The target is a phosphatidylglycerol/phosphatidylinositol transfer protein from Aspergillaceae.

Target sequence: MNTLFLLASLTAGALAQNAAIGLPKAQESIQAGANNLVVQVQRPNTLTGSEEVAVVIGIQSCADSPCRDPKDVMGHILYNGPFKPVYHEASLPPYQNFTVTVPKSVGAGKAVIGVAHVALVGAGPFPMLQTLEQSVQIA

Starting binder: SLAKIIAMFKKQMQKIRNEFQKAASKLTPEELEKKEKEMKKKVSAIVKKVLKRLFGESDEEKIEKLMEDFEKKFDKMLDKFFQ

Predicted starting complex, target first:
């Protein structure tokens, strides 16, 4: 009972409070060496409140080897700094857009954009670290 | 690996929370304030270690600024929790 309840509570909290990658879309084609890639990181409001600490955005090529989980490999760092999501469209959660440059060393083929998200959540406050990923194609 | 850092982070955070919860119900206001400062110091150290791993050692100035903001946000959230 306690173990199952604790696991359910943790997963429910993570799903309700998780960040998400809104842009680029899954499998979106991105020009190699693009200097205008927009990465949108969404942050839904939490029931108990939250404060943002930081995000790290990376990209890794999967052209010559299998894609690695961002929990293991972030790849080339595109952004590392504060995260200040705000409301924009009423139909979307709060988000921040990051305009980033894809390094030329990330060649054509499959790639993964990873996000490491650090926040303070809930009562007493509890620091949280999670990762997000989005598969894309480099042209 | 970042996966191992995430696991260690979660374990350490749960340990700190448990220790604080066990002590908090039996403390005077002065003892509670001291315990809160100790908790904040431990949490800040762990978060800074995570940021150093994520950003790399060369981003020390950026990490320090983020930690200043973190500590203010931590205090803000802690005050709301105990209201």
């Amino acid at each position: 009972m306690n173990t199952l309840f604790l696991l359910a509570s943790l997963t429910a909290g993570a799903l309700a409070q998780n960040a998400a990658i809104g842009l680029p879309k899954a499998q979106e084609s991105i020009q190699a060496g693009a200097n205008n890639l927009v990465v949108q990181v969404q942050r839904p409001n939490t029931l108990t409140g939250s404060e943002e600490v930081a995000v790290v955005i990376g990209i890794q090529s999967c052209a010559d080897s299998p894609c690695r989980d961002p929990k293991d490999v972030m790849g080339h760092i595109l952004y590392n700094g504060p995260f200040k999501p705000v409301y924009h469209e009423a139909s979307l959660p709060p988000y921040q857009n990051f305009t980033v440059t894809v390094p030329k060393s990330v060649g054509a083929g499959k790639a993964v954009i990873g996000v490491a998200h650090v926040a303070l959540v809930g009562a007493g406050p509890f620091p949280m670290l999670q990762t997000l990923e989005q598969s894309v194609q480099i042209a | 690996s970042l996966a191992k850092i995430i696991a260690m982070f979660k374990k350490q955070m749960q340990k700190i929370r448990n220790e604080f919860q066990k002590a908090a119900s039996k403390l005077t206001p002065e003892e509670l304030e001291k315990k809160e400062k100790e908790m904040k110091k431990k949490v800040s150290a762990i978060v800074k270690k995570v940021l150093k791993r994520l950003f790399g050692e060369s981003d020390e100035e950026k990490i320090e600024k983020l930690m200043e903001d973190f500590e203010k946000k931590f205090d803000k959230m802690l005050d709301k929790f105990f209201q």

Every structure here is modelled, and every effect on binding comes from computation rather than experiment.

The Gln14→Ile + Leu66→Tyr + Met77→Ser + Phe81→Val variant is predicted to bind far more weakly than the starting binder, the incumbent, and cannot be docked reliably. In the incumbent, Met77 lies against target Ser50, Glu51, Leu120, Val121 and Pro125, and Phe81 against target Ala123 and Gly124. Smaller side chains probably leave that surface uncovered, although no single edit can be blamed.

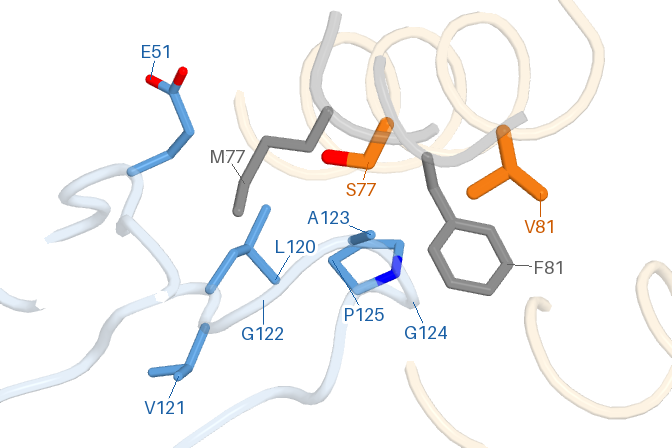
Met77→Ser and Phe81→Val near target Leu120 to Pro125, with old side chains gray, new ones orange and target residues blue. The close-ups each come from a single predicted structure, whose polar contacts are dashed; the description keeps to bonds found in a majority of the models.

A binder carrying Leu2→Ala + Met13→Ile + Gln14→Ala + Asp59→Gln outperforms the incumbent in predicted binding and replaces it. The contacts hardly explain why: Ala2 loses the backbone hydrogen bond to target Lys71, Gln59 loses the bond to target Asn80, and Ile13 keeps target Pro127 but releases Phe126. Binder Phe20 and Met39 now reach target Phe126 and Gly124, respectively, which may compensate.

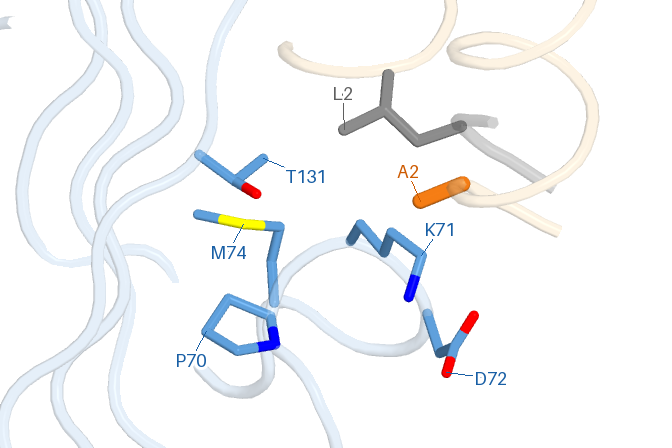
Leu2→Ala beside target Lys71, Asp72 and Met74.

Against the incumbent, Glu36→Leu + Leu51→Phe + Leu54→Met + Leu78→Trp is predicted to make a far poorer binder, with no dependable placement. Of the old side chains, only Leu54 makes firm contact, with target Val56; the others skim the surface. The aromatic replacements may be too bulky for the interface or the binder's own core.

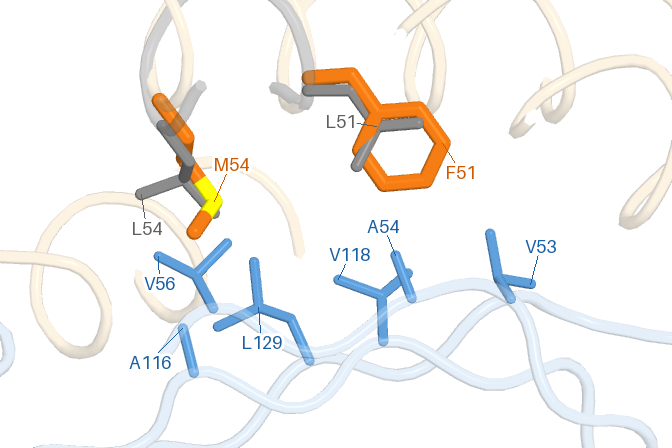
Leu54→Met and Leu51→Phe, overlaid on the incumbent's pose, near target Val53, Ala54 and Val56.

In silico, Ala2→Pro + Lys62→Thr + Lys76→His + Phe82→Tyr should lower affinity sharply. Pro2 settles against target Asp72, and position 82 stays out of contact, but the third helix loses polar anchors. Thr62 gives up lysine's hydrogen bonds to target Asn80, and His76 loses the salt bridge to target Glu51. Both replacements are shorter and largely uncharged, a plausible cause.

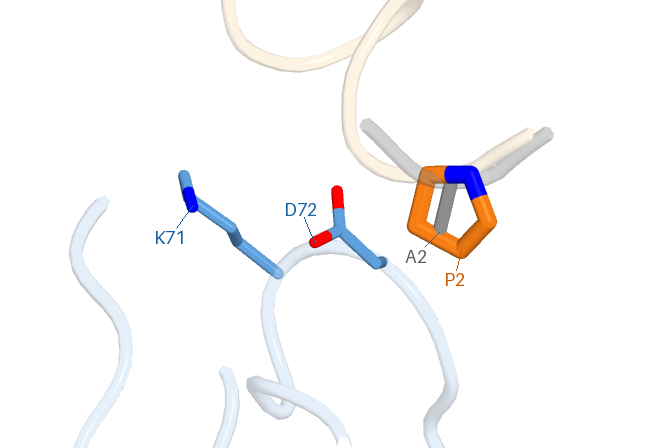
Ala2→Pro beside target Lys71 and Asp72.

With Ala3→Ser + Lys10→His + Phe70→Met, the modelled association improves, and this design becomes the incumbent. Met70 covers target Val53 and Leu120 as phenylalanine did, His10 grazes target Leu129 as lysine did, and Ser3 loses the backbone bond to target Lys71. Flexible methionine may fit the hydrophobic patch more comfortably, but no new contact accounts for the gain.

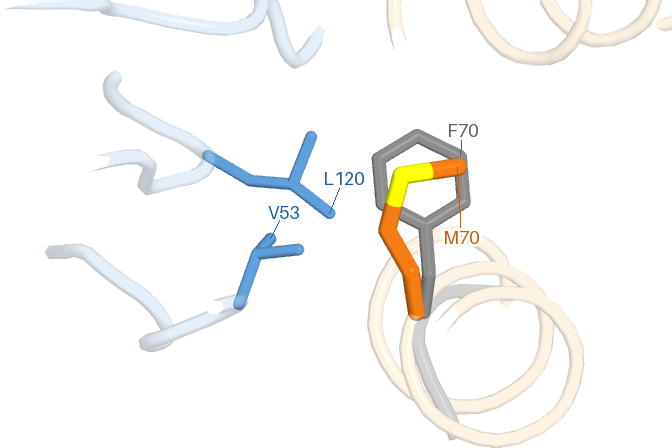
Phe70→Met against target Val53 and Leu120.

The Ile6→Arg + Lys62→Ile + Phe74→Trp + Phe81→Asn variant is a weaker binder than the incumbent in the prediction, and its pose shifts. Trp74 and Asn81 gain hydrogen bonds to the backbone of target Pro125 and Ala123, respectively. However, Arg6 leaves target Lys71 and Leu129 for Gln130, and Ile62 cannot hydrogen-bond to target Asn80. The new bonds apparently do not repay these losses.

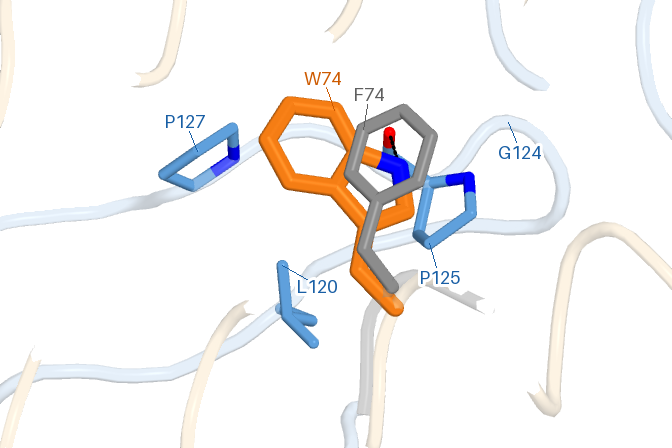
Phe74→Trp near target Leu120, Pro125 and Pro127, with the incumbent overlaid on the new pose.

Carrying Phe20→His + Met77→Tyr, the binder falls far short of the incumbent in computed binding. His20 lets go of target Phe126. Tyr77 hydrogen-bonds to the backbone of target Gly49 and Gly122, but abandons Ser50, Glu51, Leu120 and Val121. Both edits sacrifice close packing, and as with serine earlier, I suspect position 77 misses methionine's long, pliable chain.

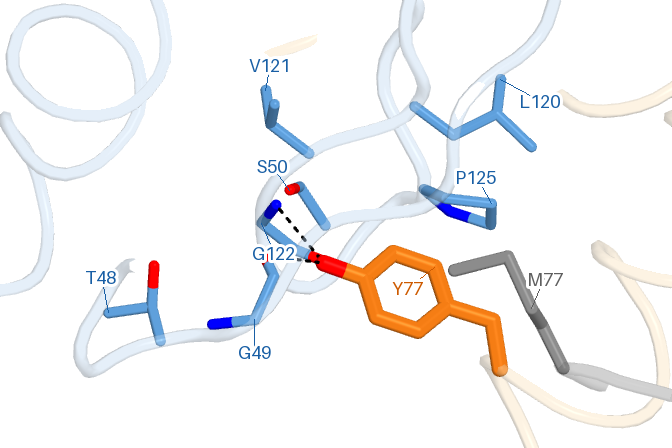
Met77→Tyr among target Gly49, Leu120, Gly122 and Pro125.

Relative to the incumbent, Lys4→Glu + Val43→Thr + Leu51→Ala + Leu66→Ala is predicted to leave a much poorer binder, whose position is uncertain. In the incumbent, Val43 rests on target Pro127 and Leu66 on target Gly81 and Pro82, while Lys4 and Leu51 offer the target little. Adding a hydroxyl and trimming the leucines could weaken both the interface and the helical bundle.

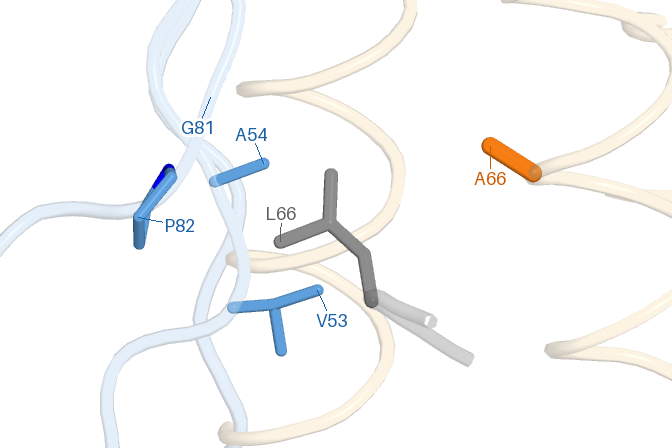
Leu66→Ala, overlaid on the incumbent's pose, near target Val53, Gly81 and Pro82.

By calculation, Ala2→Leu + Leu66→Val should raise affinity, and both edits pass into the incumbent. The restored Leu2 meets target Lys71 and Asp72, where alanine had no lasting contact. Val66 moves from target Gly81 and Pro82 to Val53, and binder Phe55 gains a backbone hydrogen bond with target Asn80. A compact hydrophobe may let the helices seat better, though the credit is shared.

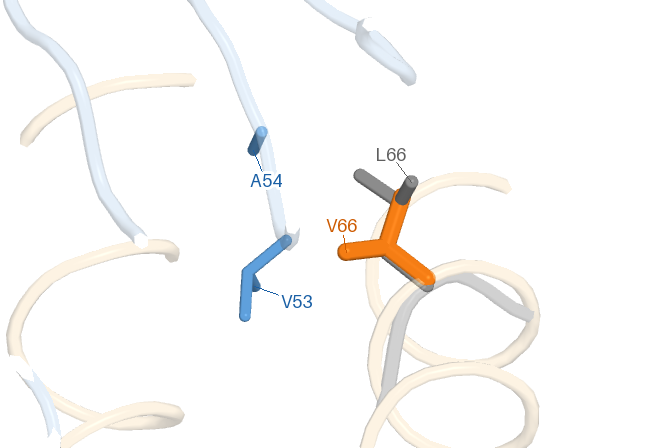
Leu66→Val beside target Val53 and Ala54, with the previous binder overlaid on the new pose.

With Ser3→Ala + Ile13→Met + Asp69→Lys, the predicted association deteriorates greatly. The reversions look harmless locally: Ala3 keeps the backbone bond to target Lys71 that Ser3 has regained, and Met13 adds target Phe126 to Pro127. Lys69, however, puts a positive charge near target Lys84, where aspartate made no stable contact. Repulsion is a reasonable suspect, and the bond from binder Phe55 to target Asn80 also disappears.

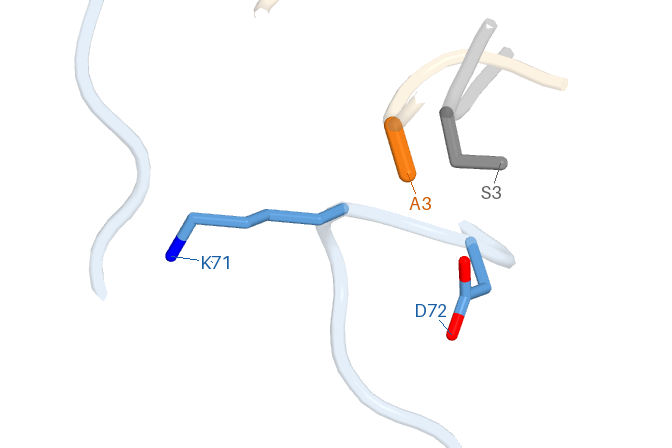
Ser3→Ala beside target Lys71 and Asp72.

The Lys22→Ser + Val50→Ile + Lys76→Arg variant is computed to be about equivalent to the incumbent, which stays. Arg76 preserves the salt bridge to target Glu51, suggesting that either long cation serves. Ile50 makes fuller contact with target Leu129 than valine did, without evident benefit, and position 22 remains outside the interface.

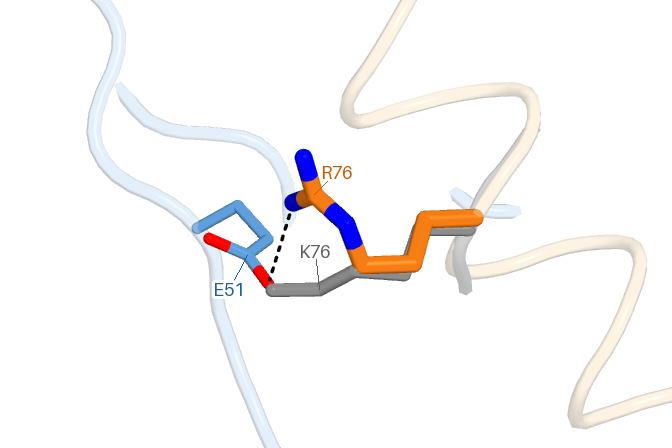
Lys76→Arg beside target Glu51.

The design bearing Phe9→Leu + Arg17→Glu + Phe20→His + Phe81→Met badly underperforms the incumbent in modelled binding. Leu9 loses target Met128, and His20 again releases target Phe126. Glu17 still lies against that ring, and Met81 adds target Gly124 to Ala123. Thinner aromatic cover over this stretch of the target is a likely cost, though the charge reversal may contribute.

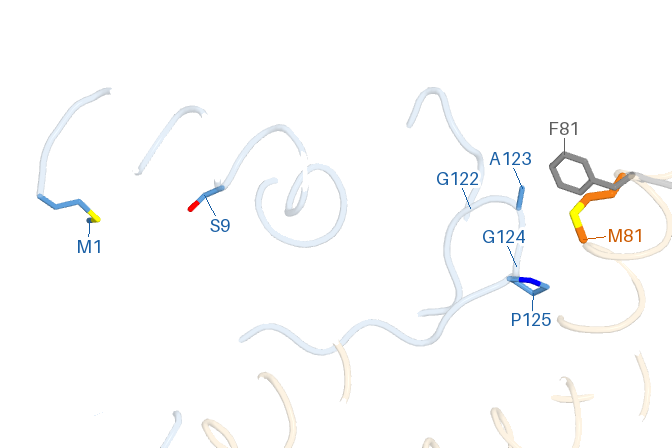
Phe81→Met near target Ala123, Gly124 and Pro125.

Against the incumbent, Val50→Ile + Asp75→Ser is predicted to give a poorer binder. Ile50 again engages target Leu129, and neither residue at 75 holds the target, so the contacts offer no explanation. Since Ile50 was tolerated earlier, I tentatively suspect that losing Asp75 affects the binder's own helix or charge balance.

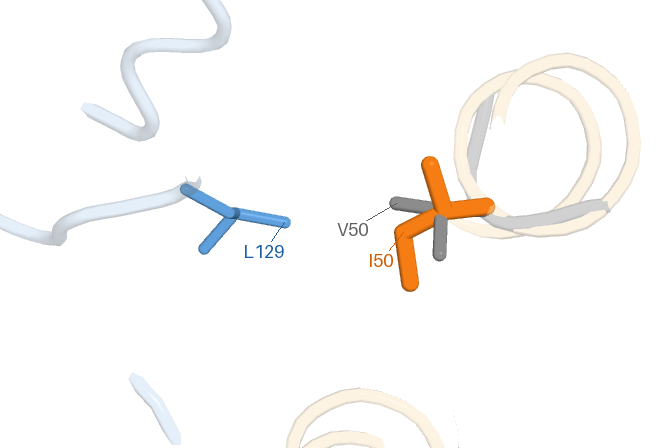
Val50→Ile beside target Leu129.

In silico, Gln21→Leu + Glu36→Tyr + Lys73→Arg should reduce affinity substantially. Yet contacts appear: Leu21 meets target Leu10 and Thr11, while Tyr36 meets target Leu6 and hydrogen-bonds to the backbone of Gly124. Arg73 gains a salt bridge to target Glu51 but loses lysine's bond to the Glu52 backbone. Binder Met39, Leu54 and Lys62 all shed contacts, so the additions may disturb the overall fit.

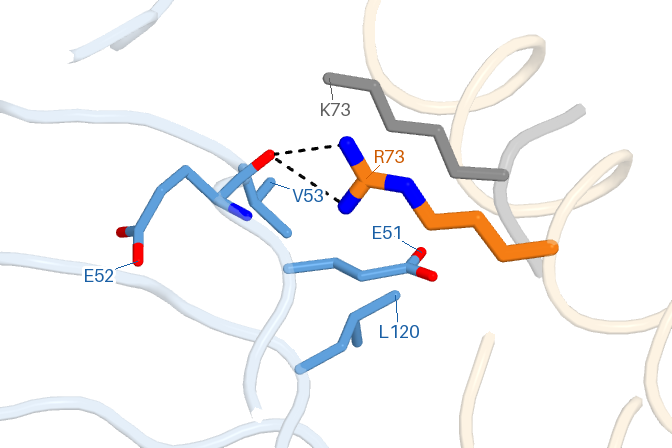
Lys73→Arg near target Glu51, Glu52 and Val53.

With Arg17→Lys + Gln83→Asp, the computed association seems to hold, and the incumbent is retained. Lys17 lies against target Phe126 as arginine did, presumably because both offer an aliphatic stem and a cation to the ring. The binder's terminal residue stays clear of the target either way.

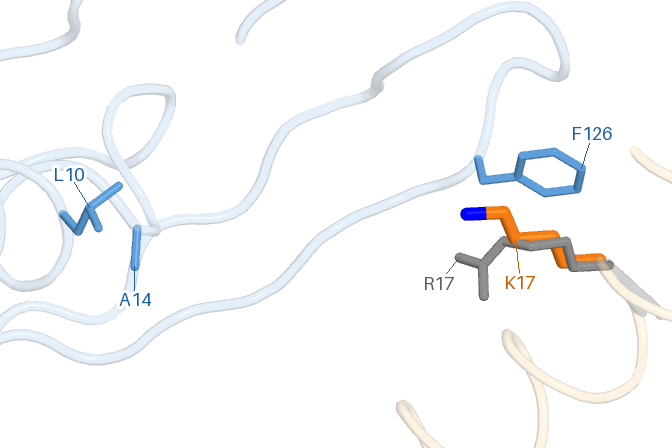
Arg17→Lys near target Leu10, Ala14 and Phe126.

The Leu32→Gln + Glu36→Asn + Met70→Val variant is expected to bind much more weakly than the incumbent. Gln32 loses target Leu6, and Asn36 loses glutamate's glancing contacts. Val70 keeps target Val53 but no longer reaches Leu120, which both phenylalanine and methionine covered. Lost hydrophobic contact at either site could explain the decline.

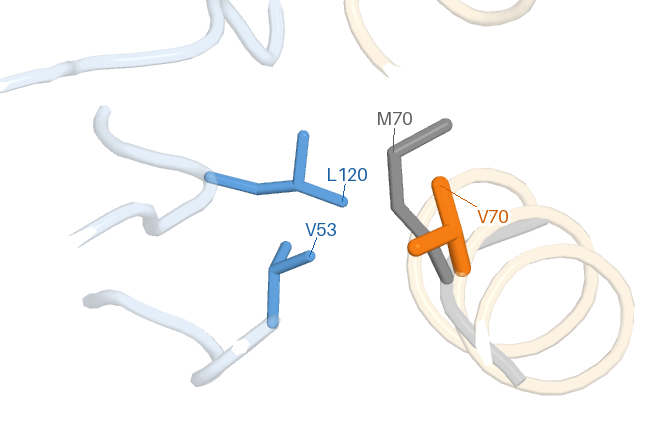
Met70→Val near target Val53 and Leu120.

The best design overall is therefore the incumbent established by Ala2→Leu + Leu66→Val. With Leu2 restored, it differs from the start by Ala3→Ser + Lys10→His + Met13→Ile + Gln14→Ala + Asp59→Gln + Leu66→Val + Phe70→Met. It is predicted to bind far better than the starting binder, with a confidently modelled interface.

Final binder: SLSKIIAMFHKQIAKIRNEFQKAASKLTPEELEKKEKEMKKKVSAIVKKVLKRLFGESQEEKIEKVMEDMEKKFDKMLDKFFQ

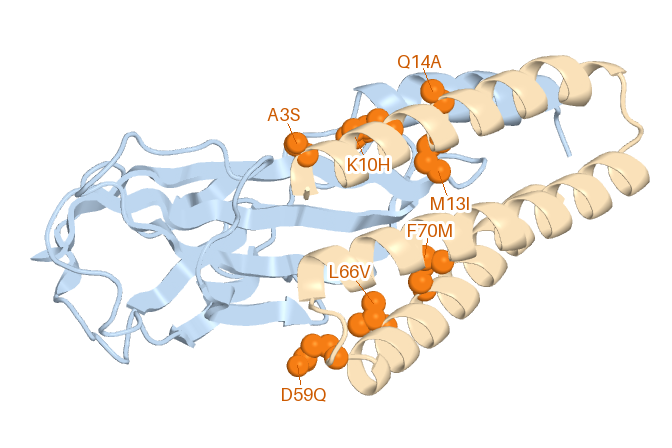
The final complex, with the target pale blue, the binder pale orange and side chains that differ from the start as orange spheres.

The predictions favor continuous hydrophobic cover of target Leu120 to Leu129, although grouped edits make each position's role an inference. Binder Ile6, Phe9, Ile13, Phe20, Met39, Val43 and Val47 supply much of it, with Phe74, a flexible Met77 and Phe81 alongside. Position 70 appears to need enough length to span target Val53 and Leu120, while 66 suits a modest branched hydrophobe. Binder Leu54 and Phe55 cover target Val56, and Leu32 meets target Leu6.

Around this core, the models favor binder Lys62 bonding to target Asn80, Lys73 bonding to the backbone of target Glu52, and lysine or arginine both at 76, facing target Glu51, and at 17, facing target Phe126. They disfavor histidine at 20, a positive charge near target Lys84, added bulk at the margins, and new hydrogen bonds bought at the expense of hydrophobic packing.